# Mutations in a nanobody directed at an ArsR-family regulator

A tryptophan, followed directly by an arginine, stands out on one strand of the target, a bacterial ArsR-family transcriptional regulator. The binder is a 121-residue nanobody, numbered sequentially rather than by an antibody scheme. All structures and binding effects here are computed, not measured.

Target: METQDVVRALSALAHESRLTLFRLLVARGPSGMAAGDIAKAIGVGPTAMSFHLKELDRAGLLRSWRDGRYIRYAVQVEGVRALLTYLTEDCCGGHPELCGEGWQPDRNLECVCEGEERHD

Starting design: QVQLVESGGGMVQPGGSLRLSCAASGFTFSDYDMHWVRRAPGKGPEWVSTIDDYKGITSYADSVEGRFTISRDNAKNTLYLQMNSLKPEDTALYYCAKTEGFEDPLEAEYWGQGTQVTVSS

Predicted starting complex, target first:
Amino acid sequence: METQDVVRALSALAHESRLTLFRLLVARGPSGMAAGDIAKAIGVGPTAMSFHLKELDRAGLLRSWRDGRYIRYAVQVEGVRALLTYLTEDCCGGHPELCGEGWQPDRNLECVCEGEERHD
Amino acid sequence: QVQLVESGGGMVQPGGSLRLSCAASGFTFSDYDMHWVRRAPGKGPEWVSTIDDYKGITSYADSVEGRFTISRDNAKNTLYLQMNSLKPEDTALYYCAKTEGFEDPLEAEYWGQGTQVTVSS
């Protein structure tokens, strides 16, 4: 993930409603939610919610699909993992305390920094 | 004012094809999801197909999937429905509808007058 992609993703998250809906969708998992149900849960009108969902989707943080006449959204896991990896990749280089101490690790994260050999 | 004008209906034999058009005016066509809805004699409205404004993602009712193709031409403000392998149960008055965001197309505020499709031997 390049710096420009990271800037786009962070810019998409830099809004109160978009942060709120993003966290809602993280909690829902891969099944996601219908856009109308998201709007109801967040308390935002249909037009504004449609705009917010498209901003996050365009930034690679959500994915969408049609379910009959309705549209559903869920977190785009690969996009979120790439963003988090970019933000934390230098922690393996000497200052792991920024990336978390005392946390309950996702077993998958433990191998990314220390298990990889850089090739220049 | 918002106007939706459907055309292209007619009588065809089973297995035949028709292409419906919906000419749109009075709004920025590319900003809206567009839908086809049909009403068979003595029945309520039935959603047929949708094409969204964002990624052009299409969806179809089970009864028409694989036989009908929705498309749009934003430069001409026109919505299309290519109907192939037509069956007698496809006989209906076909309407186009516009929605904003994720509104239910069966509750859309603006509809055309419809175009009649009749499939019979």

Each mutant derives from the running best, initially the starting design, and its mutations carry forward only if it takes that place.

## D52→Y + K55→L + F102→L

These mutations replace two CDR2 charges and a CDR3 ring, whose contacts are unknown because the starting design cannot be reliably placed. Their predicted effect is to reduce binding. The mutant's placement is also uncertain, leaving the loss unexplained.

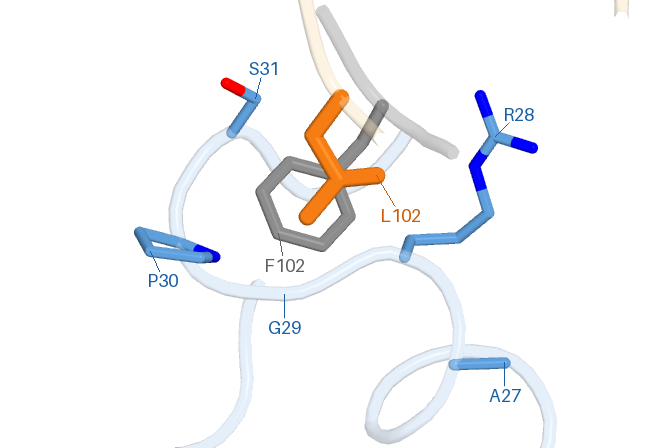
F102→L near target R28 and P30, with the old binder overlaid on the new pose (old side chain gray, new orange, target residues blue). These views use one predicted model apiece and draw its polar contacts as dashes; the text follows the consensus of the predictions, so the two can differ.

## D104→W

A CDR3 aspartate with no established partner becomes a bulky aromatic. Modeled engagement with the target likely fades. No dependable pose emerges to suggest why.

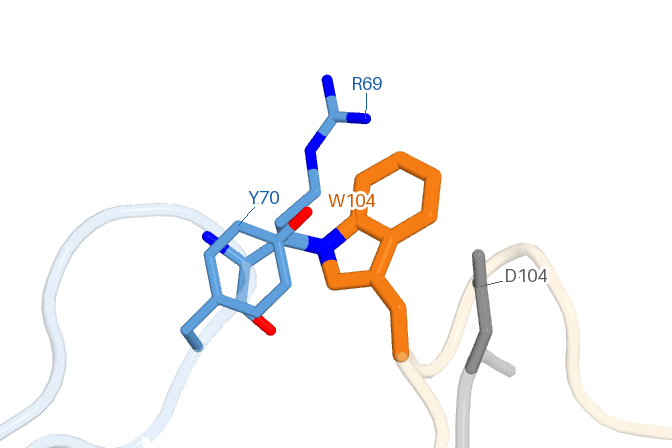
D104→W with target R69 and Y70.

## D33→E + D104→Q

The CDR1 acid lengthens and the CDR3 acid becomes an amide; neither has assignable contacts. The model suggests that the pair loosens binding. Placement remains unresolved, and the two effects cannot be separated.

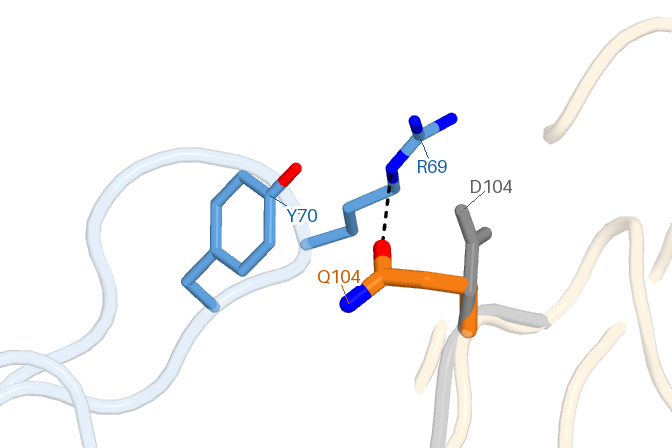
D104→Q with target R69 and Y70.

## I57→M

A branched CDR2 residue, its contacts unknown, becomes a flexible thioether. Relative to the running best, this strengthens the predicted association and is carried forward. The complex now has a credible pose, with M57 against target W65 and R66. Methionine may adapt to this strand better than isoleucine.

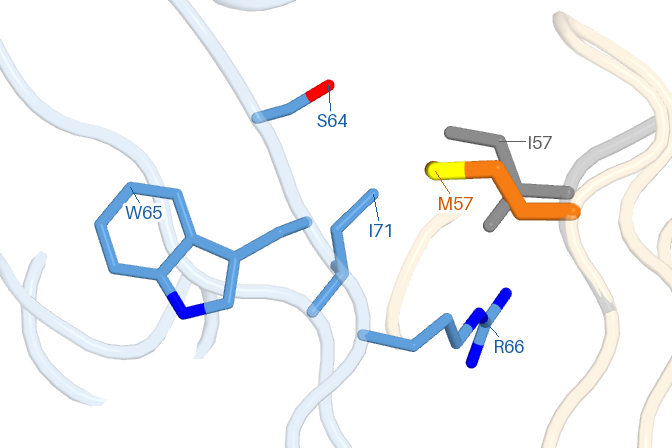
I57→M with target S64, W65, R66 and I71.

## D33→F + D52→S

Binder D33 forms a salt bridge with target R66, which binder D52 grazes. Replacing both is computed to be a strongly affinity-reducing change. The defined pose disappears, plausibly because the arginine loses its countercharge, although neither mutation is tested alone.

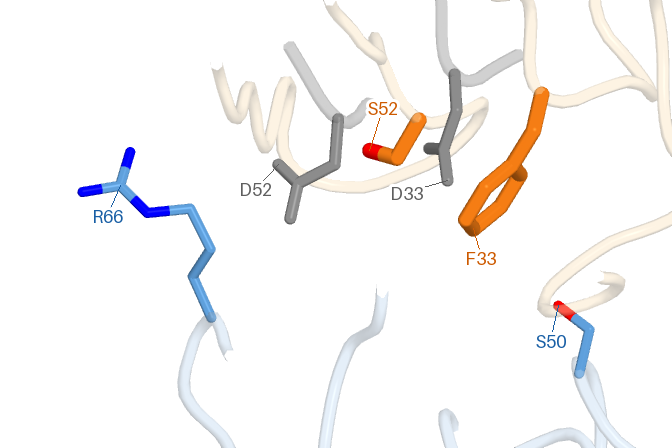
D33→F + D52→S with target S50 and R66.

## G101→D + F102→V

In CDR3, G101 brushes target S50, while F102 lies against target A35, G36, A39, P46 and M49. With both mutations, the target is expected to be held much more tightly, and this mutant becomes the running best.

D101 hydrogen-bonds to target S50, and V102 fits against target A35, P46, M49 and S50. Binder E100 also gains contact with target P46, and binder D104 packs against and hydrogen-bonds to target Y70. The smaller hydrophobe and new polar bond may together seat the whole loop better.

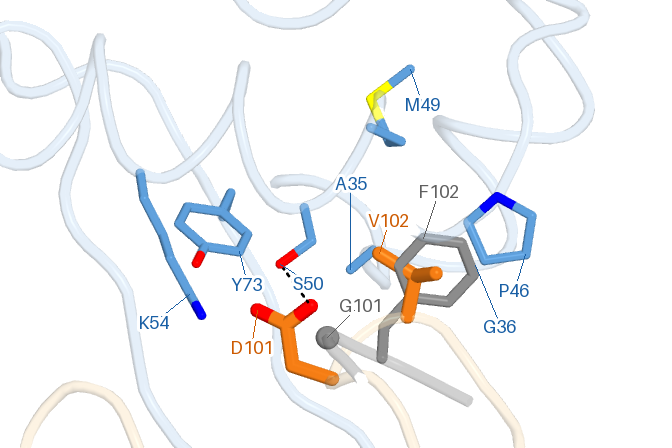
G101→D + F102→V with target A35, P46, M49 and S50.

## P105→Y

P105 in CDR3 rests against target R69. What tyrosine does to predicted binding is reduce it sharply. The binder can no longer be placed reliably. Proline restricts the backbone and may hold the loop in shape; alternatively, tyrosine may be too large.

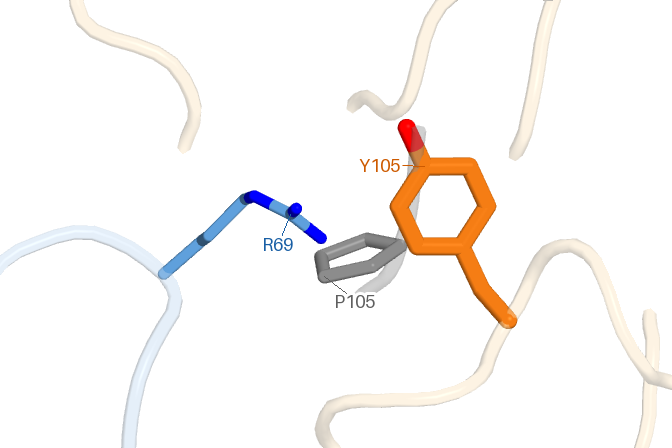
P105→Y with target R69.

## T50→S + Y54→F + S59→G

In CDR2, T50 and S59 contact target R66, and S59 hydrogen-bonds to it and to the target G68 backbone. Binder Y54 covers target K54, D57 and R58, hydrogen-bonding to D57 and the R58 backbone. This mutant's modeled engagement likely intensifies, and all three mutations are kept.

F54 covers the same residues without those bonds, while S50 and G59 only skim target R66. That arginine also loses its contact with binder M57 and a salt bridge that binder D52 makes in the parent. New packing joins binder M57 to target S64 and binder D101 to target S50. Subtle reseating may compensate, but the contacts do not readily explain the gain.

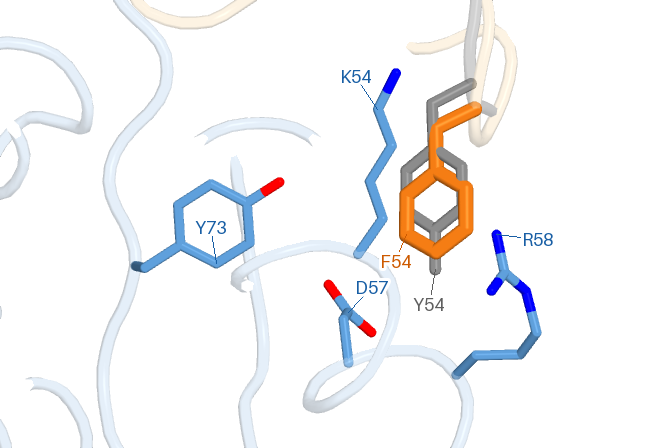
Y54→F with target K54, D57, R58 and Y73.

## M57→L + V102→F

Binder M57 touches target S64 and W65; binder V102 occupies the target patch of A35, P46, M49 and S50. The modeled complex suggests that these mutations greatly loosen binding.

Both replacements keep those partners, F102 adds target L53, and gains elsewhere include a salt bridge from binder D101 to target K54. However, binder E100 loses target P46 and T47. The larger ring may displace that part of CDR3, though leucine could contribute to the decline.

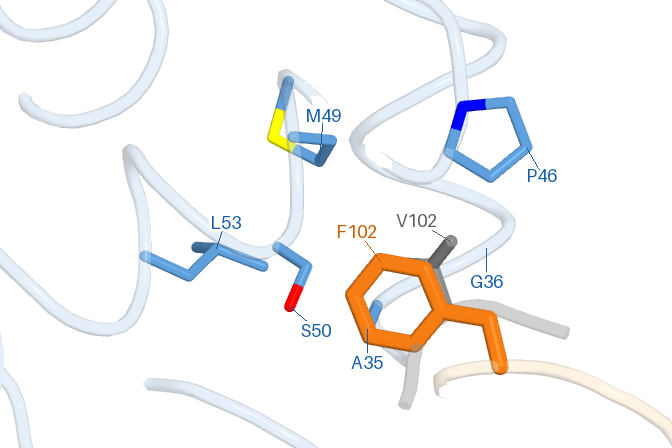
V102→F with target A35, P46, M49 and L53.

## K55→R + V102→Y + P105→Y

Binder K55 forms a salt bridge with target D57 and a hydrogen bond with target S64; V102 meets the target's M49 patch, and P105 its R69. Relative to the running best, the mutant greatly weakens the predicted association. No reliable pose remains. P105→Y has this effect alone, so the other two cannot be judged.

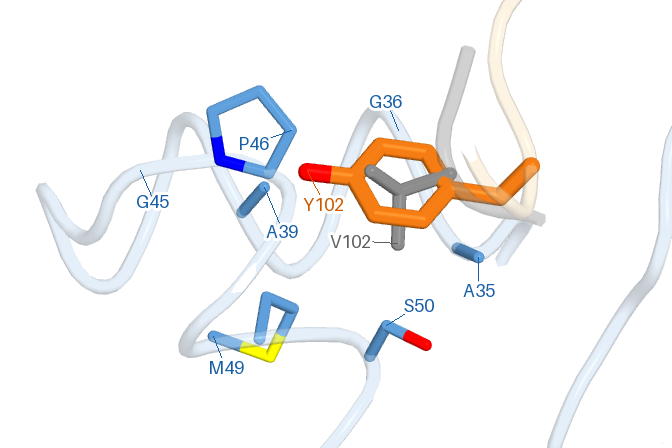
V102→Y with target A35, P46, M49 and S50.

## K55→I + E100→Q + V102→L

Binder E100 lies against target P46 and T47 and hydrogen-bonds to target T47 and S50; K55 and V102 have the partners just described. The combination is predicted to be severely affinity-reducing.

L102 retains valine's partners, but I55 and Q100 make no lasting contact, and binder E103 leaves target P46. Losing polar anchors in two loops is a plausible cause, though none is isolated.

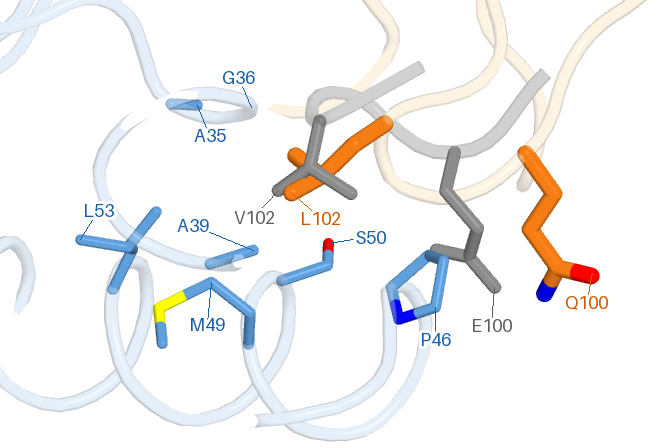
V102→L + E100→Q with target A35, P46, M49 and S50.

## T58→W

T58 in CDR2 only grazes target R66. Should tryptophan be adopted, the target is expected to be held more weakly. W58 adds no appreciable contact, while binder D53 loses its salt bridge with target K54, suggesting that the bulk disturbs CDR2.

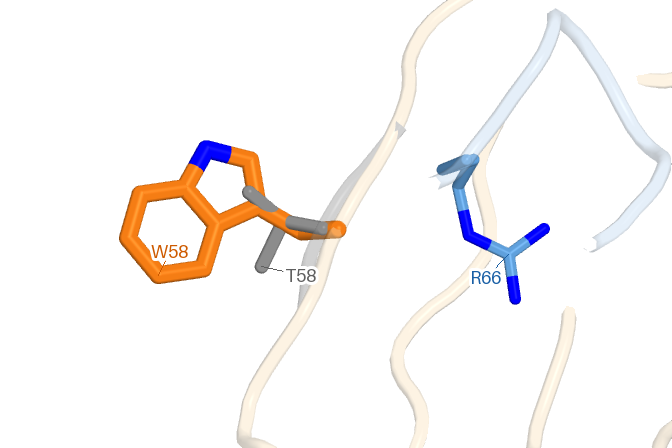
T58→W with target R66.

## D52→S + F54→G

Binder D52 lightly touches target R66 and I71, while F54 covers target K54, D57 and R58. The computed effect is to reduce binding greatly. S52 remains marginal, G54 has no stable contact, and binder K55 loses its hydrogen bond to target S64. Ring removal seems the likelier cause, although the lost charge may matter too.

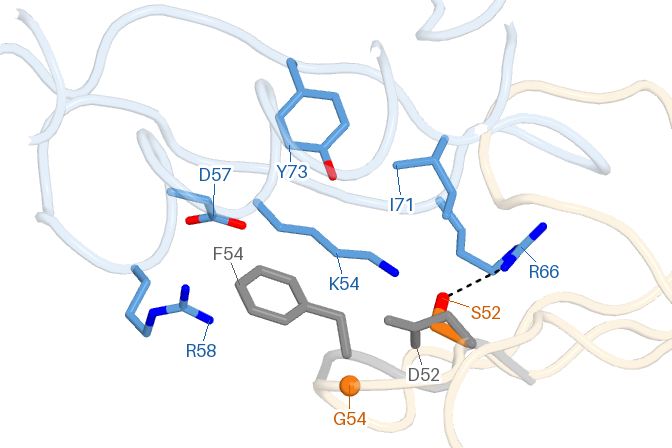
D52→S + F54→G with target K54, D57, R58, R66 and I71.

## F54→W

Binder F54 lies along the target helix bearing K54, D57 and R58. With tryptophan, modeled engagement likely remains steady, and the running best keeps phenylalanine. W54 touches the same three residues, so the larger ring apparently fits without adding anything.

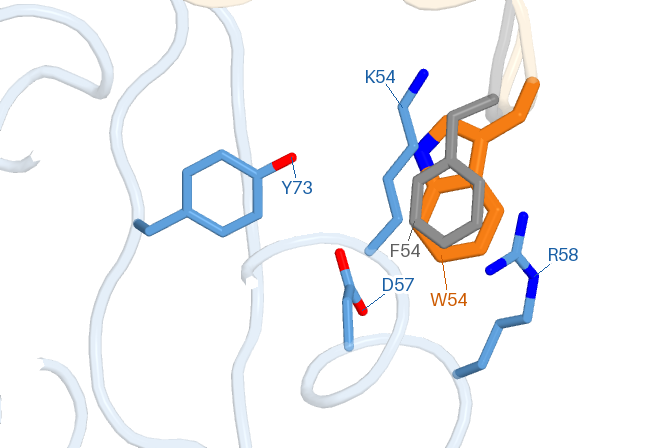
F54→W with target K54, D57, R58 and Y73.

## E103→G

E103 in CDR3 leans on target P46. The modeled complex suggests that glycine loosens binding. That contact vanishes, although binder E100 gains a hydrogen bond to the target T47 backbone. Lost packing and greater loop flexibility may outweigh the new bond.

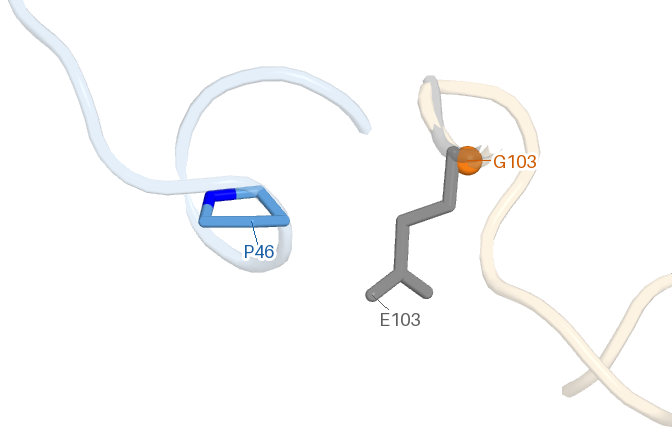
E103→G with target P46.

## D104→I

Binder D104 sits against target R69 and Y70, forming a salt bridge and a hydrogen bond, respectively. Relative to the running best, isoleucine weakens the predicted association. I104 touches both residues but can make neither polar interaction, and binder L106 loses target R69. Packing alone appears insufficient here.

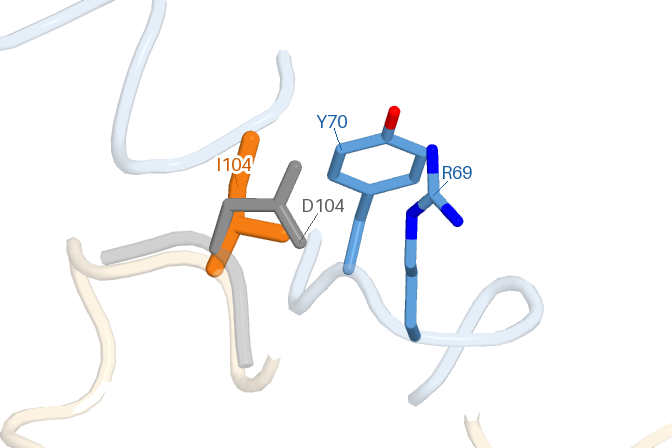
D104→I with target R69 and Y70.

## F54→D

An acid replaces the binder ring covering target K54, D57 and R58. This is modeled as an affinity-reducing change. D54 forms a salt bridge with target R58 but approaches the like-charged target D57. Binder S50 gains contact with target R66, while binder K55 loses its bond to target S64. Repulsion and lost ring packing probably outweigh the gains.

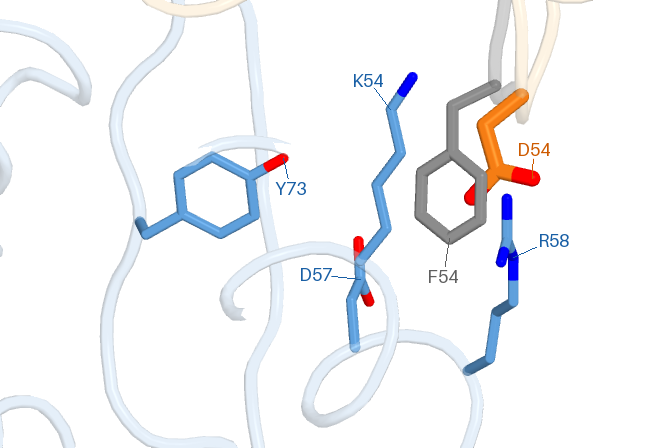
F54→D with target K54, D57, R58 and Y73.

## The overall best design

The best design carries T50→S + Y54→F + I57→M + S59→G + G101→D + F102→V. It is predicted to bind far better than the start, with moderate confidence in the modeled interface.

Final design: QVQLVESGGGMVQPGGSLRLSCAASGFTFSDYDMHWVRRAPGKGPEWVSSIDDFKGMTGYADSVEGRFTISRDNAKNTLYLQMNSLKPEDTALYYCAKTEDVEDPLEAEYWGQGTQVTVSS

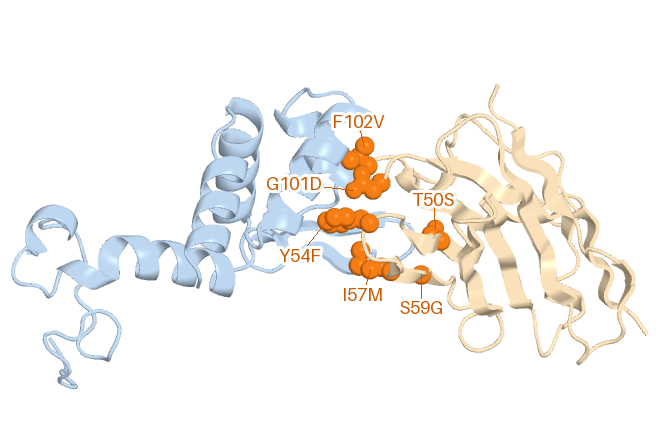
The final complex, with the target pale blue, the binder pale orange and side chains that differ from the start as orange spheres.

## What this target wants from a binder

The predictions favor acids facing the target's basic residues: binder D33, D53 and D104 pair with target R66, K54 and R69, respectively. Binder K55 supplies the opposite charge for target D57. Binder E100 hydrogen-bonds to target T47 and S50, and binder D101 to target S50 and Y73.

For packing, they favor an aromatic ring at binder position 54 and methionine at 57, beside target W65. A compact valine at 102 appears to suit the target's M49 patch, although that position never changes alone. Binder E103 rests on target P46, while binder W47, P105 and L106 surround target R69.

The predictions disfavor removing the charged anchors, placing glycine or an acid at binder position 54, trimming 103 to glycine, and adding large aromatics at 58, 105 and probably 102. A new contact often fails to compensate when established ones are lost.